The target is a K channel tetramerization domain-containing protein from Bilateria.

Target sequence: MSEERSMVNVLVNVCRFSTSRNTLLWDKSSFFSVLLSGRIPSCKDEEGAYFIDRDPTVFAFILNYLRTGELNLVGIDPVTLKNEAQFYGLDSLGF

Starting minibinder: SLREIAERRKALAREFVDGMIGMPNPRAGFNHVQQLIERMGPEEALDVAEFLVEELEEKIPEVEDPEEKRKFEEVLERARAYRRELRARQ

The two are predicted to dock like this:
Amino acid sequence: MSEERSMVNVLVNVCRFSTSRNTLLWDKSSFFSVLLSGRIPSCKDEEGAYFIDRDPTVFAFILNYLRTGELNLVGIDPVTLKNEAQFYGLDSLGF
Amino acid sequence: SLREIAERRKALAREFVDGMIGMPNPRAGFNHVQQLIERMGPEEALDVAEFLVEELEEKIPEVEDPEEKRKFEEVLERARAYRRELRARQ
Repeated sequence: MSEERSMVNVLVNVCRFSTSRNTLLWDKSSFFSVLLSGRIPSCKDEEGAYFIDRDPTVFAFILNYLRTGELNLVGIDPVTLKNEAQFYGLDSLGF
Repeated sequence: SLREIAERRKALAREFVDGMIGMPNPRAGFNHVQQLIERMGPEEALDVAEFLVEELEEKIPEVEDPEEKRKFEEVLERARAYRRELRARQ
């Protein structure tokens, strides 16, 4: 749980992402906290990657926010980003 | 059997609701559950969504914390909307 070397693989549609458990769990109220909680079954591929059936281009922006605490709006439709941030339970993000 | 299938789908819906109880963000919990249901076949998805609404209706009165109860009432409304959408797909 608190291990820095705990890697999490996430398959978002057809795109694979690798990040740390701590990055995904930065916001304890997020969809990622539910996904990794073990309280509800999660869909995983044969390699153990968590599956998310959402837009991977927008997910890349979300993941960067989780890593840096900053949201880059260049190159993305703000309405689309807002909708996905709401899906991921990142309601504290200002739009 | 049809009864055995129905019981498994009901048990799954109960597991989903039980898993969401006590989470900091029940809406995020429902979003995850909805992702799981979307991967089911259409007949199974509707059955599970029907049982999910029934289980939420049964469990919400038992929630003691008013703030948690309010959050789950919002989840129930979302679940009912999703059920309507699934019914329309049939």

Every structure and binding outcome here is computed, and none is measured.

## Trial 1: Ile21 and Val33

Ile21 to Leu with Val33 to Ile gives a worse predicted binder than the starting design, which remains the baseline. Binder loop residue 21 loses its backbone hydrogen bond to target Arg39, while residue 33 still rests against target Ile40. The loop change therefore seems the likelier cause.

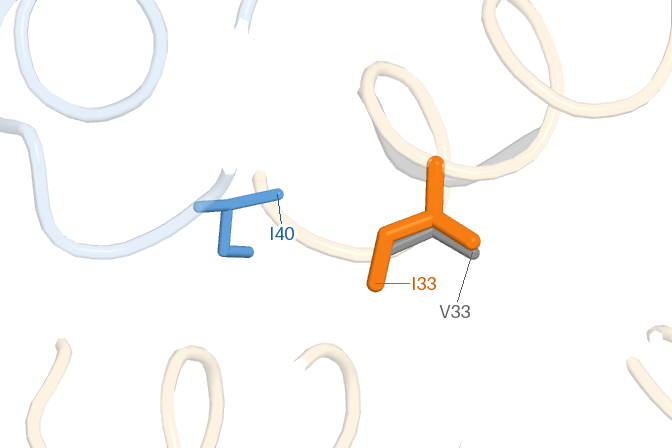
Val33 to Ile beside target Ile40, with the old side chain gray, the new one orange and the target blue. Dashes in these pictures mark polar contacts in a single prediction; the text goes by what most predictions agree on, which may be fewer bonds.

## Trial 2: Met23 and Glu64

The variant with Met23 to Phe and Glu64 to Arg shows a loss in predicted affinity. The ring keeps target Val34 but trades Arg39 and Ile40 for Ser33. Binder Gly19 and Ile21 lose their backbone hydrogen bonds to target Arg39, which may explain the drop. Residue 64 makes no lasting contact in either form.

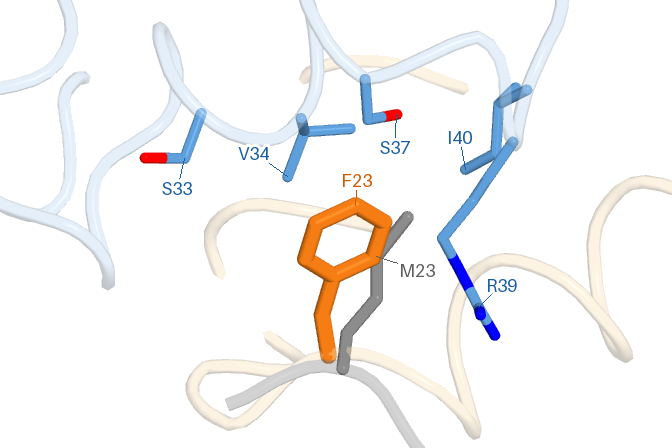
Met23 to Phe near target Ser33, Val34, Arg39 and Ile40.

## Trial 3: His32 and Leu36

His32 to Ile and Leu36 to Met are predicted to make a poorer binder than the baseline. In helix 2, Ile32 retains the hydrophobic contacts with target Phe31, Val34, Leu35 and Ile40, but loses Ser42 and cannot hydrogen bond to the Pro41 backbone. Closer packing of Met36 against target Pro41, Ser42 and Cys43 apparently fails to compensate.

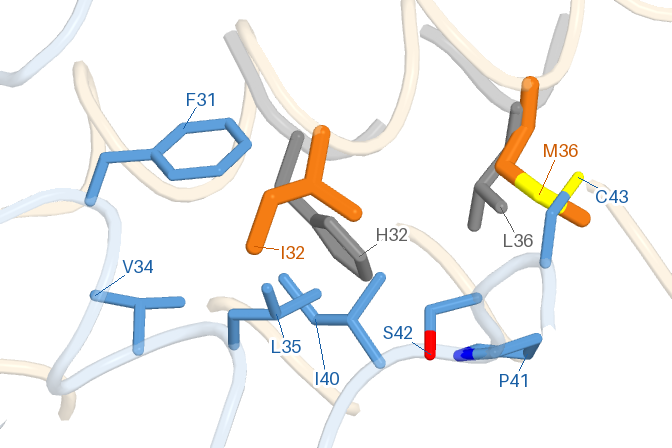
His32 to Ile and Leu36 to Met among target Phe31, Ile40, Pro41 and Cys43.

## Trial 4: Met23 and Gly29

Met23 to Phe with Gly29 to Thr strengthens predicted binding, and both substitutions enter the baseline. The ring now lies against target Val34, Ser37 and Arg39. Binder Ile21 keeps its backbone bond, though Gly19 does not, and binder Asn25 gains a hydrogen bond to target Asp91. Thr29 only grazes target Val34, but the contrast with trial 2 suggests that the partner substitution matters, perhaps by changing how the loop sits.

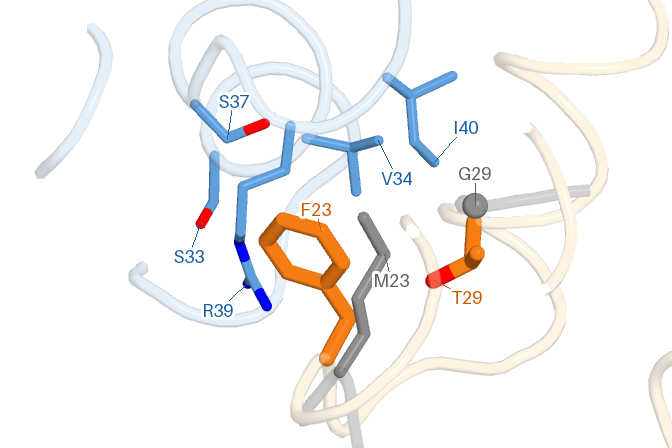
Met23 to Phe and Gly29 to Thr near target Val34, Ser37 and Arg39.

## Trial 5: Arg27 and Arg39

Against the baseline, binder Arg27 to Tyr with Arg39 to Leu is expected to lose on binding. Arg27, in helix 2, forms a salt bridge with target Asp91 and a hydrogen bond to the Gln86 backbone, whereas neutral tyrosine makes neither. Leu39 preserves the contacts with target Cys43 and Phe51, so position 27 is the stronger suspect.

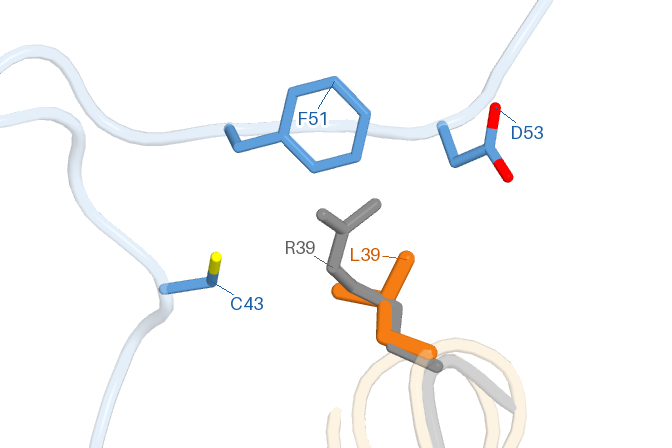
Binder Arg39 to Leu beside target Cys43, Phe51 and Asp53.

## Trial 6: Pro24 and His32

Pro24 to Arg with His32 to Phe gives a far worse predicted binder. Residue 24 still meets target Ser29. Phe32 covers the same target residues as histidine but lacks its hydrogen bond to the Pro41 backbone. As in trial 3, hydrophobic bulk alone seems insufficient here.

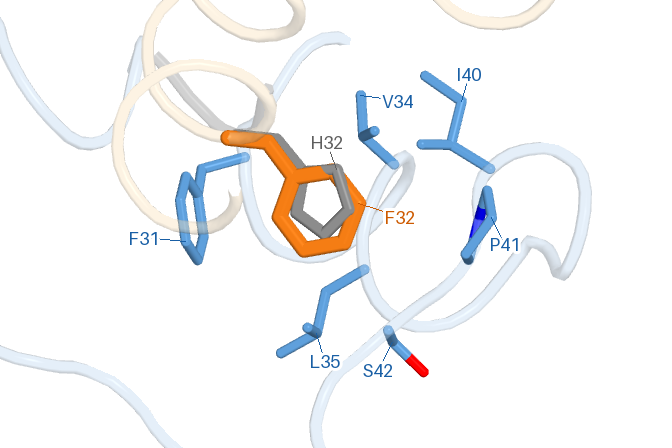
His32 to Phe among target Phe31, Leu35, Ile40 and Pro41.

## Trial 7: Phe23 and Arg39

The binder variant with Phe23 to Asn and Arg39 to Lys shows a large loss in computed affinity. Small, polar Asn23 hardly reaches target Val34 and Arg39, and the loop's hydrogen bonds to target Arg39 and Asp91 disappear. These losses appear to outweigh a new salt bridge from Lys39 to target Asp53.

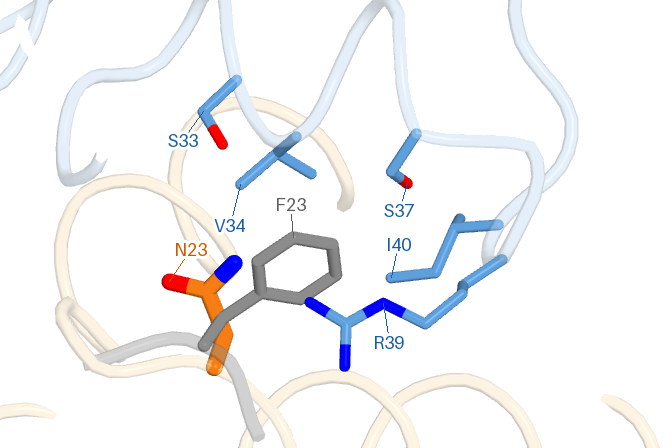
Phe23 to Asn near target Val34, Ser37 and Arg39.

## Trial 8: Phe16 and Lys71

Phe16 to Met and Lys71 to Arg are predicted to make a better binder than the baseline, and both are carried forward. In helix 1, Phe16 sits against target Ile40 and Pro41, whereas Met16 only brushes Ile40. Residue 71, in helix 4, has no stable contact before or after. Binder Phe23 picks up target Ser33 and binder Gln35 picks up target Phe31, so flexible methionine may let the interface settle, although neither substitution is tested alone.

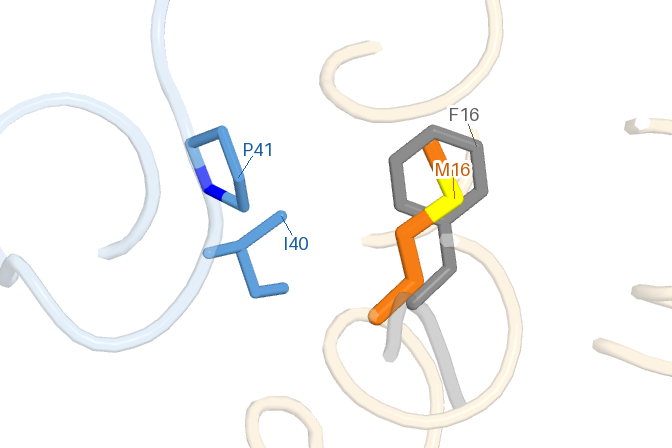
Phe16 to Met beside target Ile40 and Pro41.

## Trial 9: Gly19 and Arg39

Binder Gly19 to Ser with Arg39 to Lys greatly weakens predicted binding. The substituted residues keep their contacts, which leaves no direct explanation. Elsewhere, binder Glu15 leaves target Pro41, and the loop's bonds to target Arg39 and Asp91 break. Glycine may permit a backbone arrangement that serine disturbs.

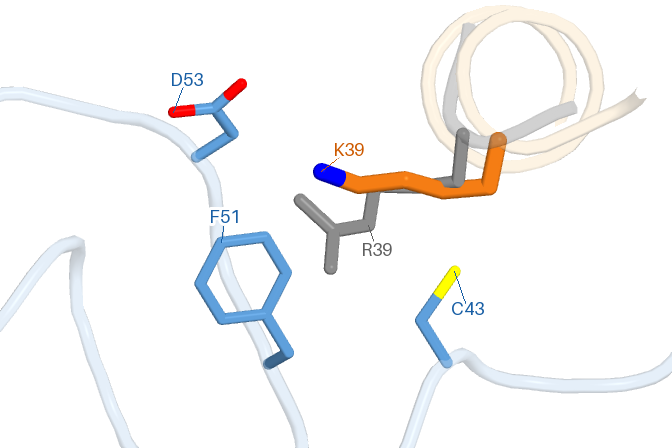
Binder Arg39 to Lys beside target Cys43, Phe51 and Asp53.

## Trial 10: Pro24 and Asn31

Against the baseline, Pro24 to Val with Asn31 to Gly loses heavily on predicted binding. Val24 maintains the contact with target Ser29. Asn31 both leans on target Phe87 and hydrogen bonds to its backbone, while Gly31 scarcely reaches it. That lost anchor, along with glycine's tendency to loosen helices, plausibly accounts for the drop.

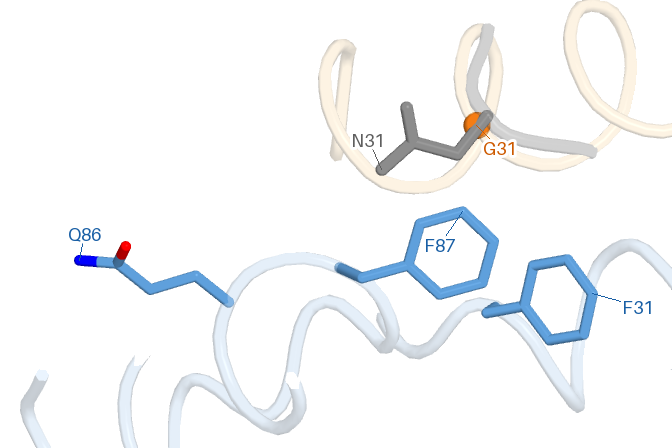
Asn31 to Gly near target Phe31, Gln86 and Phe87.

## Trial 11: Met16 and Pro24

Met16 to Leu with Pro24 to Asp brings essentially no change in predicted binding, so the baseline stays. Leu16, like methionine, only skims the target, and Asp24 replaces packing against target Ser29 with a hydrogen bond. Binder His32 switches its hydrogen bond from target Pro41 to Ser42. These exchanges seem to balance.

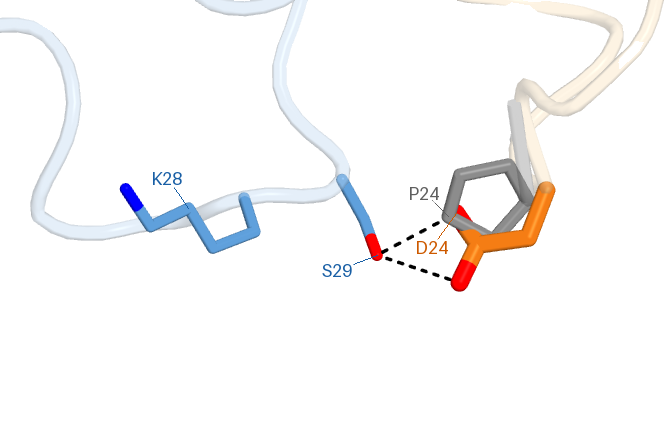
Pro24 to Asp beside target Lys28 and Ser29.

## Trial 12: Glu15 and Phe23

The variant with Glu15 to Lys and Phe23 to Val shows a loss in modelled affinity. Residue 15, in helix 1, comes away from target Pro41. Val23 holds none of the ring's contacts with target Ser33, Val34, Ser37 and Arg39, suggesting that this position needs reach as well as hydrophobicity.

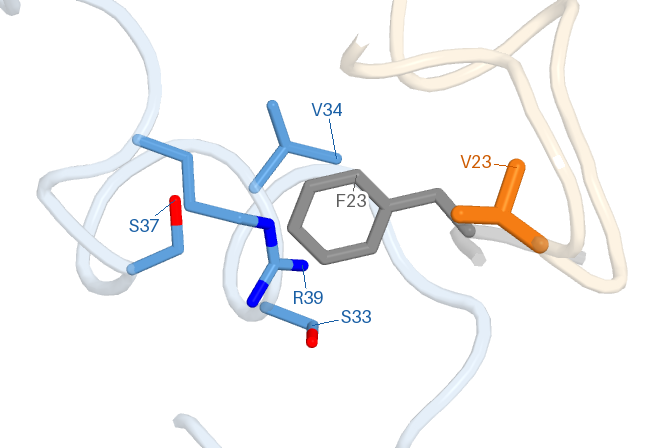
Phe23 to Val near target Ser33, Val34, Ser37 and Arg39.

## Trial 13: Gly19 and Leu36

Gly19 to Ala and Leu36 to Gly are predicted to make a much poorer binder than the baseline. Ala19 packs more closely against target Ile40, but Gly36 has no side chain to meet target Pro41, and binder Glu15 leaves that proline too. Uncovering it probably contributes, as may the loss of the loop's bonds to target Arg39 and Asp91.

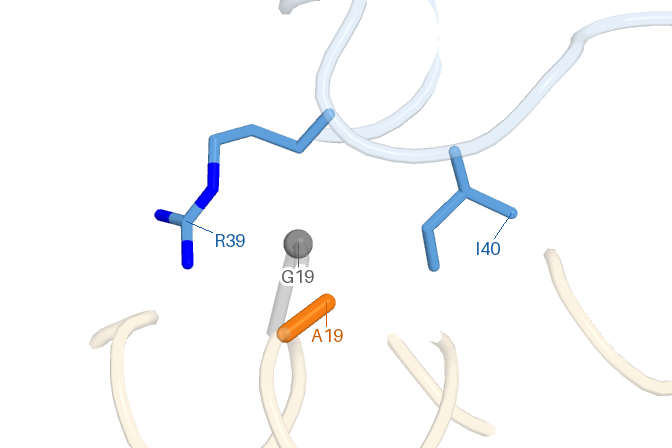
Gly19 to Ala beside target Arg39 and Ile40.

## Trial 14: Glu15 and Arg27

Glu15 to Phe with Arg27 to Tyr sharply weakens predicted binding. Phe15 gives up target Pro41, and Tyr27 loses arginine's now faint contacts with target Gln86 and Asp91. The loop again loses its bonds to target Arg39 and Asp91, and binder Val33 leaves target Ile40, hinting at a wider shift in the interface.

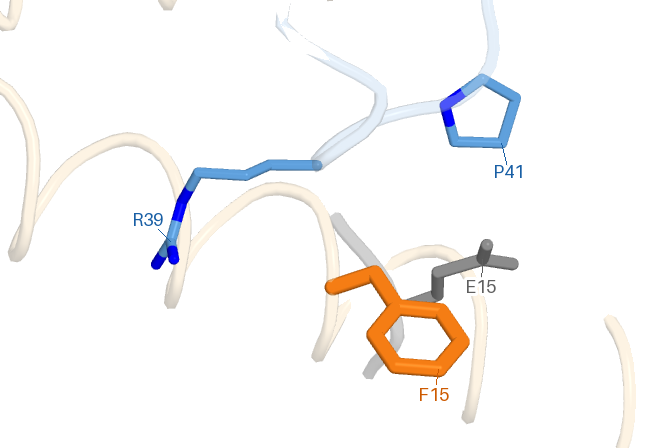
Glu15 to Phe near target Arg39 and Pro41.

## Trial 15: Gly19 and Phe23

Against the baseline, Gly19 to Ser with Phe23 to Gln is expected to lose on binding by a wide margin. Gln23 abandons the patch around target Val34 and only grazes Lys28. Target Arg39 gains packing from Ser19 and a salt bridge from binder Glu15, but these apparently cannot replace the ring.

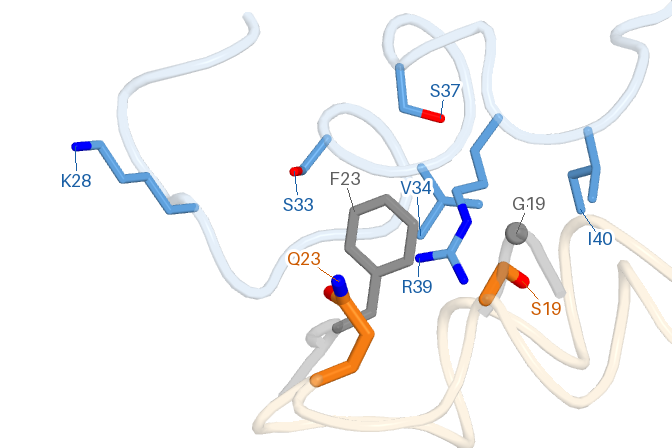
Phe23 to Gln and Gly19 to Ser near target Lys28, Val34 and Arg39.

## Trial 16: Glu15 and His32

Glu15 to Phe with His32 to Asn gives a far worse predicted binder. Both original residues engage target Pro41, but the variant cannot be placed reliably on the target, so there are no new contacts to explain the result.

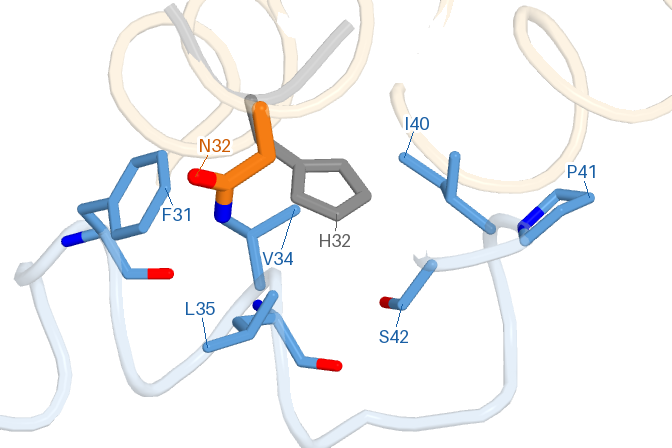
His32 to Asn, laid onto the baseline's pose, among target Phe31, Ile40 and Pro41.

## What the predictions favor

The best design comes from trial 8 and is predicted to bind far better than the start, with a confidently modelled interface. It carries Phe16 to Met, Met23 to Phe, Gly29 to Thr and Lys71 to Arg.

Final sequence: SLREIAERRKALAREMVDGMIGFPNPRATFNHVQQLIERMGPEEALDVAEFLVEELEEKIPEVEDPEEKRRFEEVLERARAYRRELRARQ

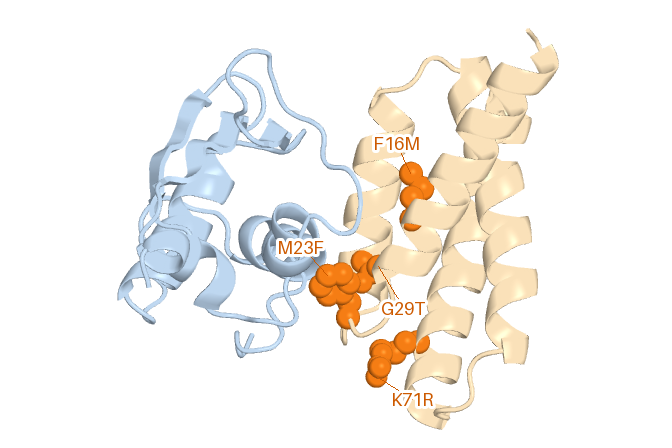
The final complex, with the target pale blue, the binder pale orange and side chains that differ from the start as orange spheres.

Since substitutions come in pairs, preferences at single positions are inferences. On binder helix 2, the predictions favor His32, which combines packing around target Phe31 and Ile40 with a hydrogen bond. Around it, polar Asn31 and Gln35 bond to the target backbone at Phe87 and Asp53, Leu36 covers target Pro41, and binder Arg39 lies along target Cys43 and Phe51.

In the binder loop, they favor a large aromatic residue at 23 over target Val34, accompanied by Thr29 in helix 2, with hydrogen bonds from Ile21 to target Arg39 and from Asn25 to target Asp91. Helix 1 does best with Glu15 against target Pro41, methionine or perhaps leucine at 16, and glycine at 19.

The predictions disfavor small or polar side chains at binder position 23, purely hydrophobic ones at 32, glycine at 31 or 36, tyrosine at 27, and changes that break the Ile21 backbone bond to target Arg39.